Client: The target is the SbsA Ig-like domain-containing protein from Cystobacterineae.
Target sequence: MRRLLWVGLLGCAGCLEPGDPFLSAADTKPPEVVSTEPGPGGTVSARGTVQILFSERMETRTLRPGIAVFEGRVEVPLTVTAPPELEGEDGVERGDVPSTITVSAEAGSFTPGTAYTLVLRTLLTDSQGNPLAQEVRVPFRTEP
Starting minibinder: SEQEIEYVKRKLEEMETKREFLKAVYTLIVIYRNKPREEAERIFYEMYEYIRDVLRRKRRSEEWLNSFARLFIKYVLLQ

The two are predicted to dock like this:
């Protein structure tokens, strides 16, 4: 970890590294998708939800543009919910506490017996503005 | 799930700071807080032993293990 412009030059060509020369304590690591329910190739009730566990608190303003579900090439209108999360303890900040995001069809139901793709875009950021490093695509199906 | 446990274990192996350690602990808590009690108890004992081994290999304080146990008991087992 490098903090200073002139100090950073001593270590490598890495003056291009993210972070400023005074390297704040701010975390620059991208958030991660820990898991989804259903997982890749999994199945959920048509009236159920899709859940996404992120490695940290996500910026709520990025959830709506950052999360999509497709039936083929057609985007499904969604309701995206970020329920209350655990408070951090023992020096853990709220931004570091993992978060579960719940996604459902805005119409109240997906189509039964249908294949979908959950898409998690790099517009998604943690509370510090660090974007998801790569788009994540999760195929799933609904029960007949 | 096994995938989620492997994620947590990888984070525990990679961590260098107590902050990173506690992020992994909270990830495990979030995974198991809505699971059946018997399953959560089983994973608690399994992960307690695993975490103890990791912390000893990394020469980290036993206090970190106590923090894991306290938090998991509080947020998963006693809720």
């Amino acid at each position: 970890m490098r903090r200073l412009l002139w100090v950073g030059l001593l270590g490598c060509a890495g003056c291009l590294e993210p972070g400023d020369p005074f390297l704040s304590a701010a975390d620059t690591k991208p958030p991660e998708v820990v898991s989804t329910e259903p997982g890749p190739g999994g199945t959920v009730s048509a009236r159920g939800t899709v859940q996404i566990l992120f490695s940290e608190r996500m910026e709520t303003r990025t959830l709506r543009p950052g999360i999509a579900v497709f039936e083929g090439r057609v985007e499904v209108p969604l309701t995206v919910t970020a329920p209350p999360e655990l408070e951090g303890e023992d020096g853990v900040e709220r931004g570091d506490v993992p978060s579960t995001i719940t996604v459902s069809a805005e119409a109240g139901s997906f189509t039964p017996g249908t294949a979908y793709t959950l898409v998690l875009r790099t517009l998604l950021t943690d509370s510090q503005g660090n974007p998801l490093a790569q788009e994540v695509r999760v195929p799933f199906r609904t029960e007949p | 799930s096994e995938q989620e446990i492997e994620y947590v274990k990888r984070k525990l192996e990679e961590m260098e700071t107590k902050r990173e350690f506690l992020k992994a602990v909270y990830t495990l808590i979030v995974i198991y807080r809505n699971k059946p009690r018997e399953e959560a108890e089983r994973i608690f004992y399994e992960m307690y032993e695993y975490i103890r081994d990791v912390l000893r290999r990394k020469r980290r304080s036993e206090e970190w293990l106590n923090s894991f146990a306290r938090l998991f008991i509080k947020y998963v087992l006693l809720q």

Consultant: All structures and binding outcomes here are computed predictions, with nothing measured in a lab.

Client: In the first trial, would T to I at position 27 of the binder count as affinity-maturing?

Consultant: Yes, predicted affinity improves. On the binder's second helix, T27 touches the target's V34. I27 keeps that contact and also reaches the target's S55 and P98, so a larger, nonpolar side chain probably fills this patch better. This design becomes the baseline.

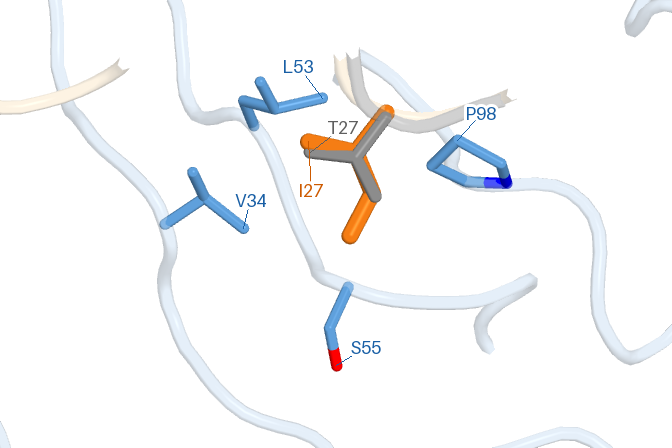
T to I at position 27 near target V34, L53, S55 and P98, with the old side chain gray, the new one orange and target residues blue. These views use one predicted model apiece and draw its polar contacts as dashes; only those that persist from model to model count as bonds in the text.

Client: Does binding rise after K to H at position 11, L to M at position 22 and I to T at position 27?

Consultant: No, it is predicted to fall sharply. Binder K11 forms a salt bridge with target E32, which the shorter, mostly neutral H11 only grazes. M22 lies against target D90 and V92, as L22 does, while T27 retains just a faint touch on target P98. Binder S67 gains a hydrogen bond to target D90. The losses at positions 11 and 27 are plausible causes, but their shares can't be separated. The baseline stays.

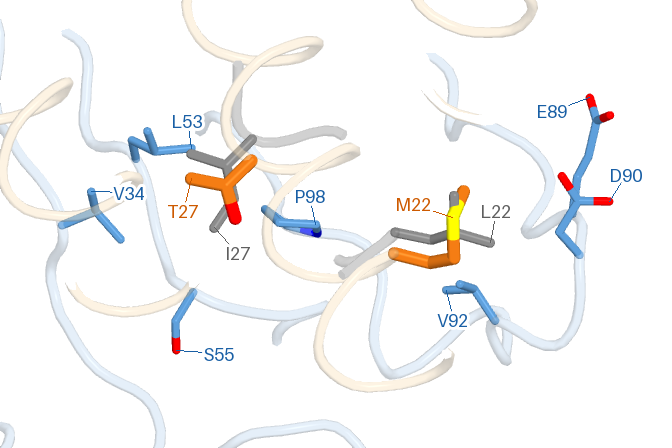
L to M at position 22 and I to T at position 27, with target V34, S55, D90, V92 and P98.

Client: Would Y to Q at position 7 bind more weakly than the baseline, or more strongly?

Consultant: Much more weakly, the prediction says. Y7, on the binder's first helix, hydrogen-bonds to target E32 and rests against target V34. With Q7, no reliable complex emerges, so there are no new contacts to read. Glutamine can hydrogen-bond too, which suggests that the ring is what's missed. The edit is dropped.

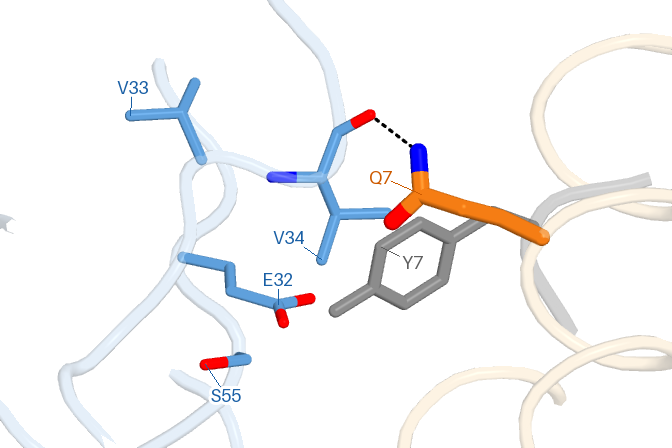
Y to Q at position 7, with target E32, V34 and S55.

Client: Is Y to R at position 75 bad news for binding?

Consultant: No, it's neutral news in the model. Y75, on the binder's fourth helix, leans on the target's loop residues L86 and E89 and hydrogen-bonds to E89. R75 touches both, forms a salt bridge with E89 and hydrogen-bonds to the target's E87 backbone. However, binder L22 loses target D90, and binder R33 loses target L86. The gains and losses may cancel, and the baseline keeps Y75.

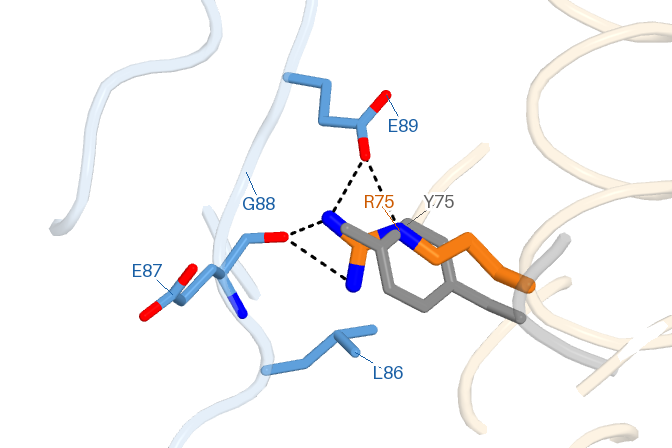
Y to R at position 75, with target L86, E87, G88 and E89.

Client: Does E to V at position 4 gain or lose affinity?

Consultant: It loses predicted affinity. Near the start of the binder's first helix, E4 lies against target S35 and hydrogen-bonds to it. V4 has no side-chain group for that bond and touches target V34 instead, while binder I27 slips away from target S55. The nonpolar contact apparently can't replace the polar one, so E4 stays.

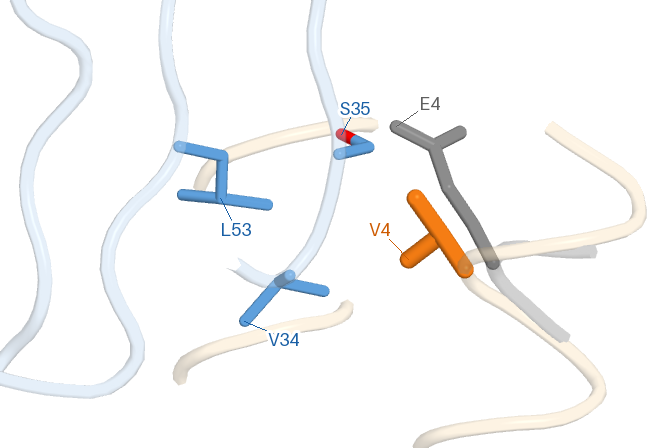
E to V at position 4, with target V34, S35 and L53.

Client: Would N to D at position 66 mature affinity?

Consultant: No, computed affinity stays about flat. Neither residue, on the binder's fourth helix, makes lasting contact with the target, which probably explains why the added charge matters so little. Binder Y7 settles against target E32, without a clear benefit. The baseline is unchanged.

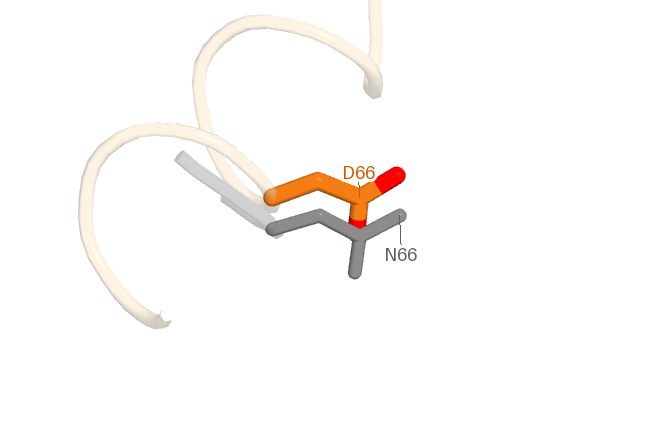
N to D at position 66, with no target residue close enough to draw.

Client: Does binding go up with K to R at position 23, I to L at position 31 and R to H at position 70?

Consultant: No, modelled binding goes down. Binder K23 rests against target D96, and R23 adds salt bridges with target D27, E56 and D96. L31 touches target L53 just as I31 does. Binder R70 forms salt bridges with target E89 and D90, whereas H70 offers only a hydrogen bond to E89. Losing the charge facing that acidic loop may outweigh the gains, though no edit is tested alone. None is kept.

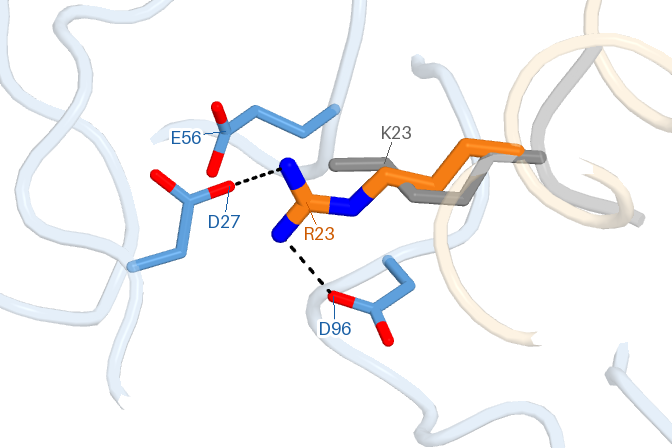
K to R at position 23, with target D27, E56 and D96.

Client: Is the variant with L to M at position 71 weaker or stronger than the baseline?

Consultant: Weaker, by prediction. Both side chains lie against target E89 from the binder's fourth helix. Around them, binder L22 and R70 let go of target D90, while binder R19 and K23 gain salt bridges with target E93 and E56, respectively. Flexible methionine may support the loop less well than leucine, but the contacts don't settle it. L71 remains.

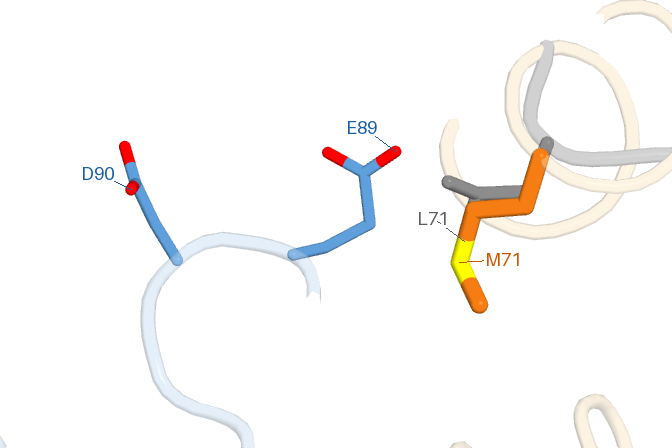
L to M at position 71, with target E89 and D90.

Client: Does binding suffer from K to R at position 18, L to V at position 22 and Y to Q at position 75?

Consultant: No, good news: predicted binding rises. Binder position 18 has no lasting target contact either way. The smaller V22 keeps target V92 but gives up D90. Q75 trades the tyrosine's contacts with target L86 and E89 for a hydrogen bond to the target's E87 backbone. Elsewhere, binder Y26 reaches target G88 and binder K23 pairs with target E56, although binder R70 loses its bridge to target D90. Smaller side chains may let the loop settle better, but no single edit can take the credit. All three enter the baseline.

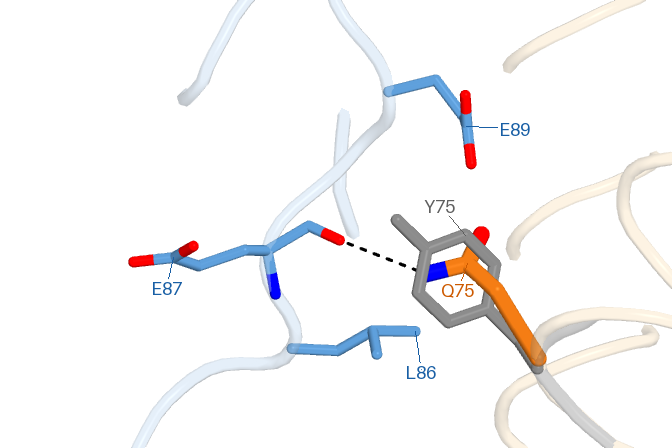
Y to Q at position 75, with the old binder laid onto the new pose beside target L86, E87 and E89.

Client: Is affinity gained or lost with E to Y at position 4, K to R at position 23 and Y to R at position 26?

Consultant: Predicted affinity drops steeply. The model finds no trustworthy arrangement, so only the old contacts can guide us. Binder E4 bonds to target S35, and binder K23 engages target E56 and D96. Binder Y26, on the second helix, nestles among target L86, G88, V92 and P98 and hydrogen-bonds to the target's E89 backbone. Putting a charge in that largely nonpolar site is a plausible culprit, but the other edits may contribute. The baseline holds.

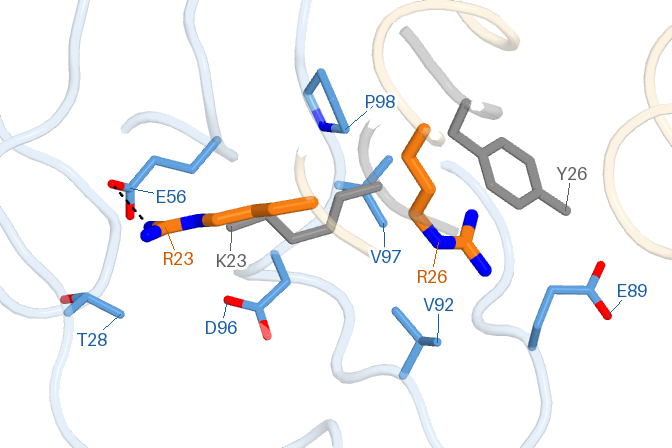
Y to R at position 26 and K to R at position 23, with target E56, E89, V92, D96 and P98.

Client: Would you call Y to F at position 7 an affinity-maturing edit?

Consultant: No, affinity is predicted to be about the same. Without the hydroxyl, binder F7 loses the hydrogen bond to target E32, but its ring lies against target E32, V34 and S55. Binder R10 also picks up a salt bridge with that E32. Given the glutamine result, the ring seems to matter more than the hydroxyl. The baseline keeps Y7.

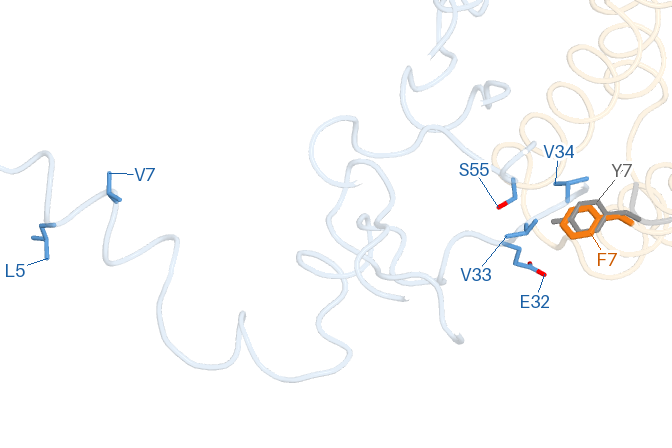
Y to F at position 7, with target E32, V33, V34 and S55.

Client: Does binding rise after R to H at position 33?

Consultant: No, it falls in the model. Both residues touch target L86 from the binder's second helix, so the contacts don't explain the loss. Arginine's length, or its charge near an acidic loop, might help, but that is conjecture. R33 stays.

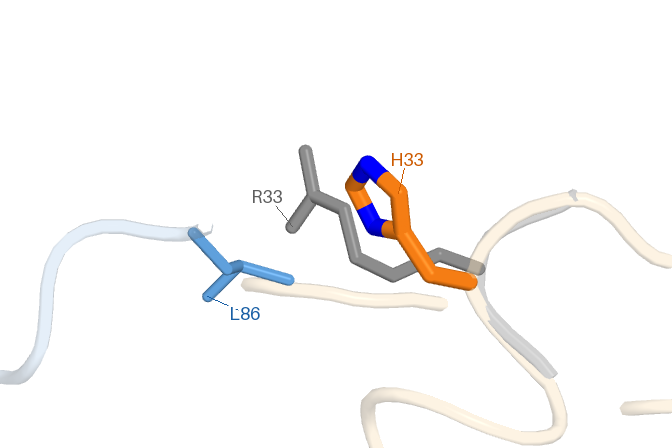
R to H at position 33, with target L86.

Client: Would E to I at position 41 bind more weakly or more strongly?

Consultant: More strongly, according to the prediction. Position 41, on the binder's third helix, has no steady contact with the target before or after. The only contact gained is binder Y7 against target E32, which also appears in trials that bring no improvement. An indirect effect on the binder's fold or net charge is possible, but the contacts leave the gain unexplained. I41 joins the baseline.

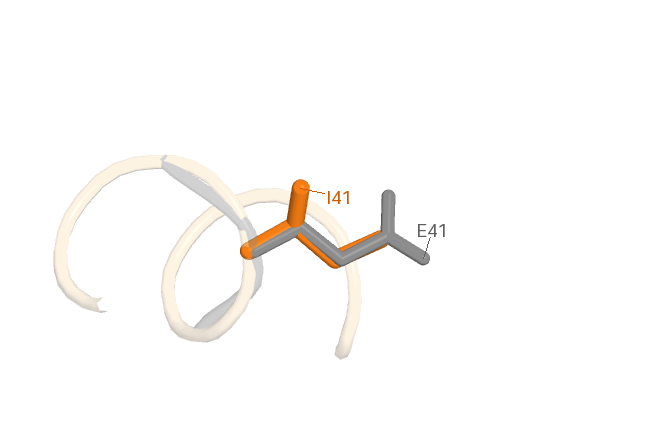
E to I at position 41, with no target residue close enough to draw.

Client: Is Q to N at position 75 bad news?

Consultant: Yes, predicted binding suffers. In the current baseline, binder Q75 hydrogen-bonds to the target's E87 backbone and rests against its E89. N75 has the same amide on a shorter stalk and only brushes target L86 and E89. A salt bridge gained between binder R70 and target E89 doesn't make up for it. Since the longer Y, R and Q all engage this loop, reach probably matters. Q75 is retained.

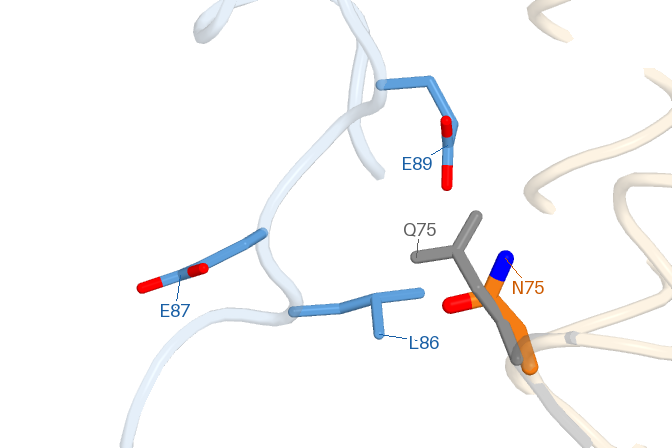
Q to N at position 75, with target L86, E87 and E89.

Client: Does Y to I at position 7 gain or lose affinity against the baseline?

Consultant: It loses a great deal of predicted affinity. Binder I7 still touches target V34 but gives up both the hydrogen bond and the close contact with target E32. Binder R10 and K11 make new contacts with E32, while binder I31 loses target L53. With F tolerated and both Q and I costly, the site appears to favor a flat aromatic ring over a merely nonpolar side chain. Y7 stays.

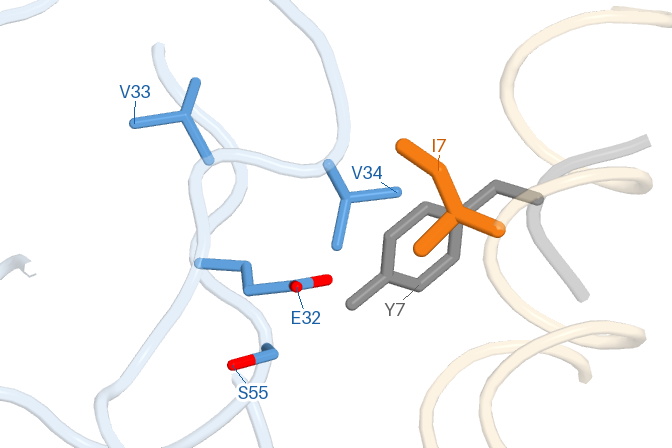
Y to I at position 7, with target E32, V33, V34 and S55.

Client: Would Y to D at position 26 mature affinity?

Consultant: No, it badly erodes computed affinity. Binder D26 forms a salt bridge with target R94 and still touches P98, but the ring's contacts with target L86, G88, V92 and the E89 backbone vanish. Binder K74 also loses its salt bridge with target E89, and binder K23 leaves target D96. A small acid probably leaves the site unfilled and sits poorly among the target's own acids. The edit is dropped.

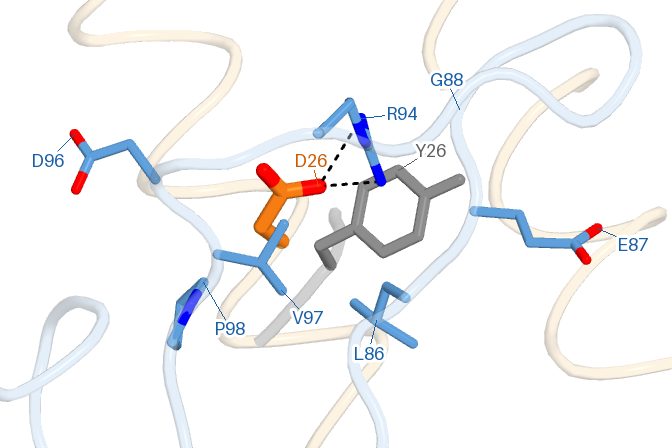
Y to D at position 26, with target L86, G88, R94, D96 and P98.

Client: Does binding rise with V to I at position 30?

Consultant: No, the prediction is a large fall. On the binder's second helix, V30 touches target P98. I30 keeps that and adds target L86, while binder R19 loses its salt bridge with target E93. Those changes hardly explain so big a drop, though the extra bulk may crowd a snug site. V30 remains.

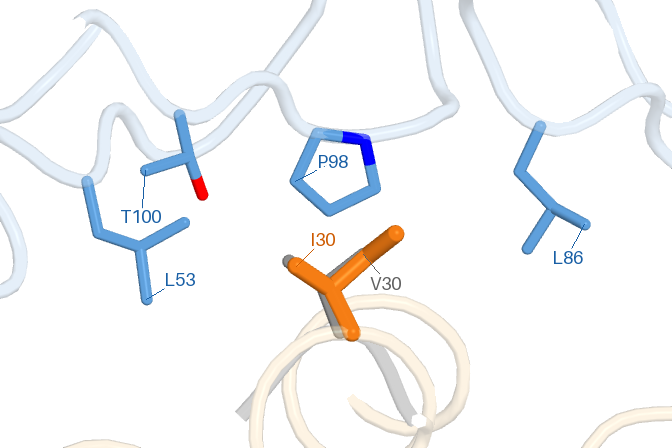
V to I at position 30, with target L53, L86, P98 and T100.

Client: Which design is best overall?

Consultant: It is the baseline carrying K to R at position 18, L to V at position 22, T to I at position 27, E to I at position 41 and Y to Q at position 75. It is predicted to bind far better than the starting design, with a confidently modelled interface.
Final sequence: SEQEIEYVKRKLEEMETRREFVKAVYILIVIYRNKPREEAIRIFYEMYEYIRDVLRRKRRSEEWLNSFARLFIKQVLLQ

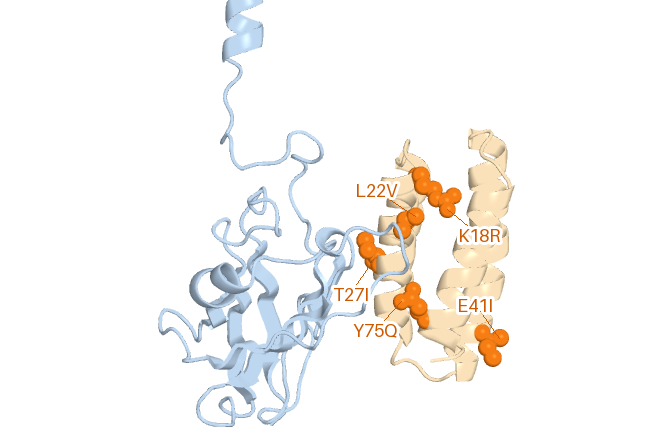
The whole final complex, with the target pale blue, the binder pale orange and the side chains that differ from the start as orange spheres.

Client: What does this target want from a binder?

Consultant: The predictions favor a closely fitted, largely nonpolar center on the binder's second helix: Y26 against the target's L86-to-V92 loop and P98, I27 across target V34, S55 and P98, and a compact V30. On the first helix, they favor an aromatic ring at position 7 and E4 bonding to target S35. On the fourth, they favor L71 and enough length at position 75 to reach the loop, as glutamine has.

Around this center, the best model pairs binder K11, R19, K23 and K74 with the target's acidic residues, and binder E20 with target K29, although most of these pairings are never tested alone. Binder R33 and I41 are also favored, for unclear reasons.

The predictions argue against removing the rings at binder positions 7 and 26, enlarging position 30, or shortening positions 33 and 75. Extra salt bridges or contacts alone are no assurance of better predicted binding.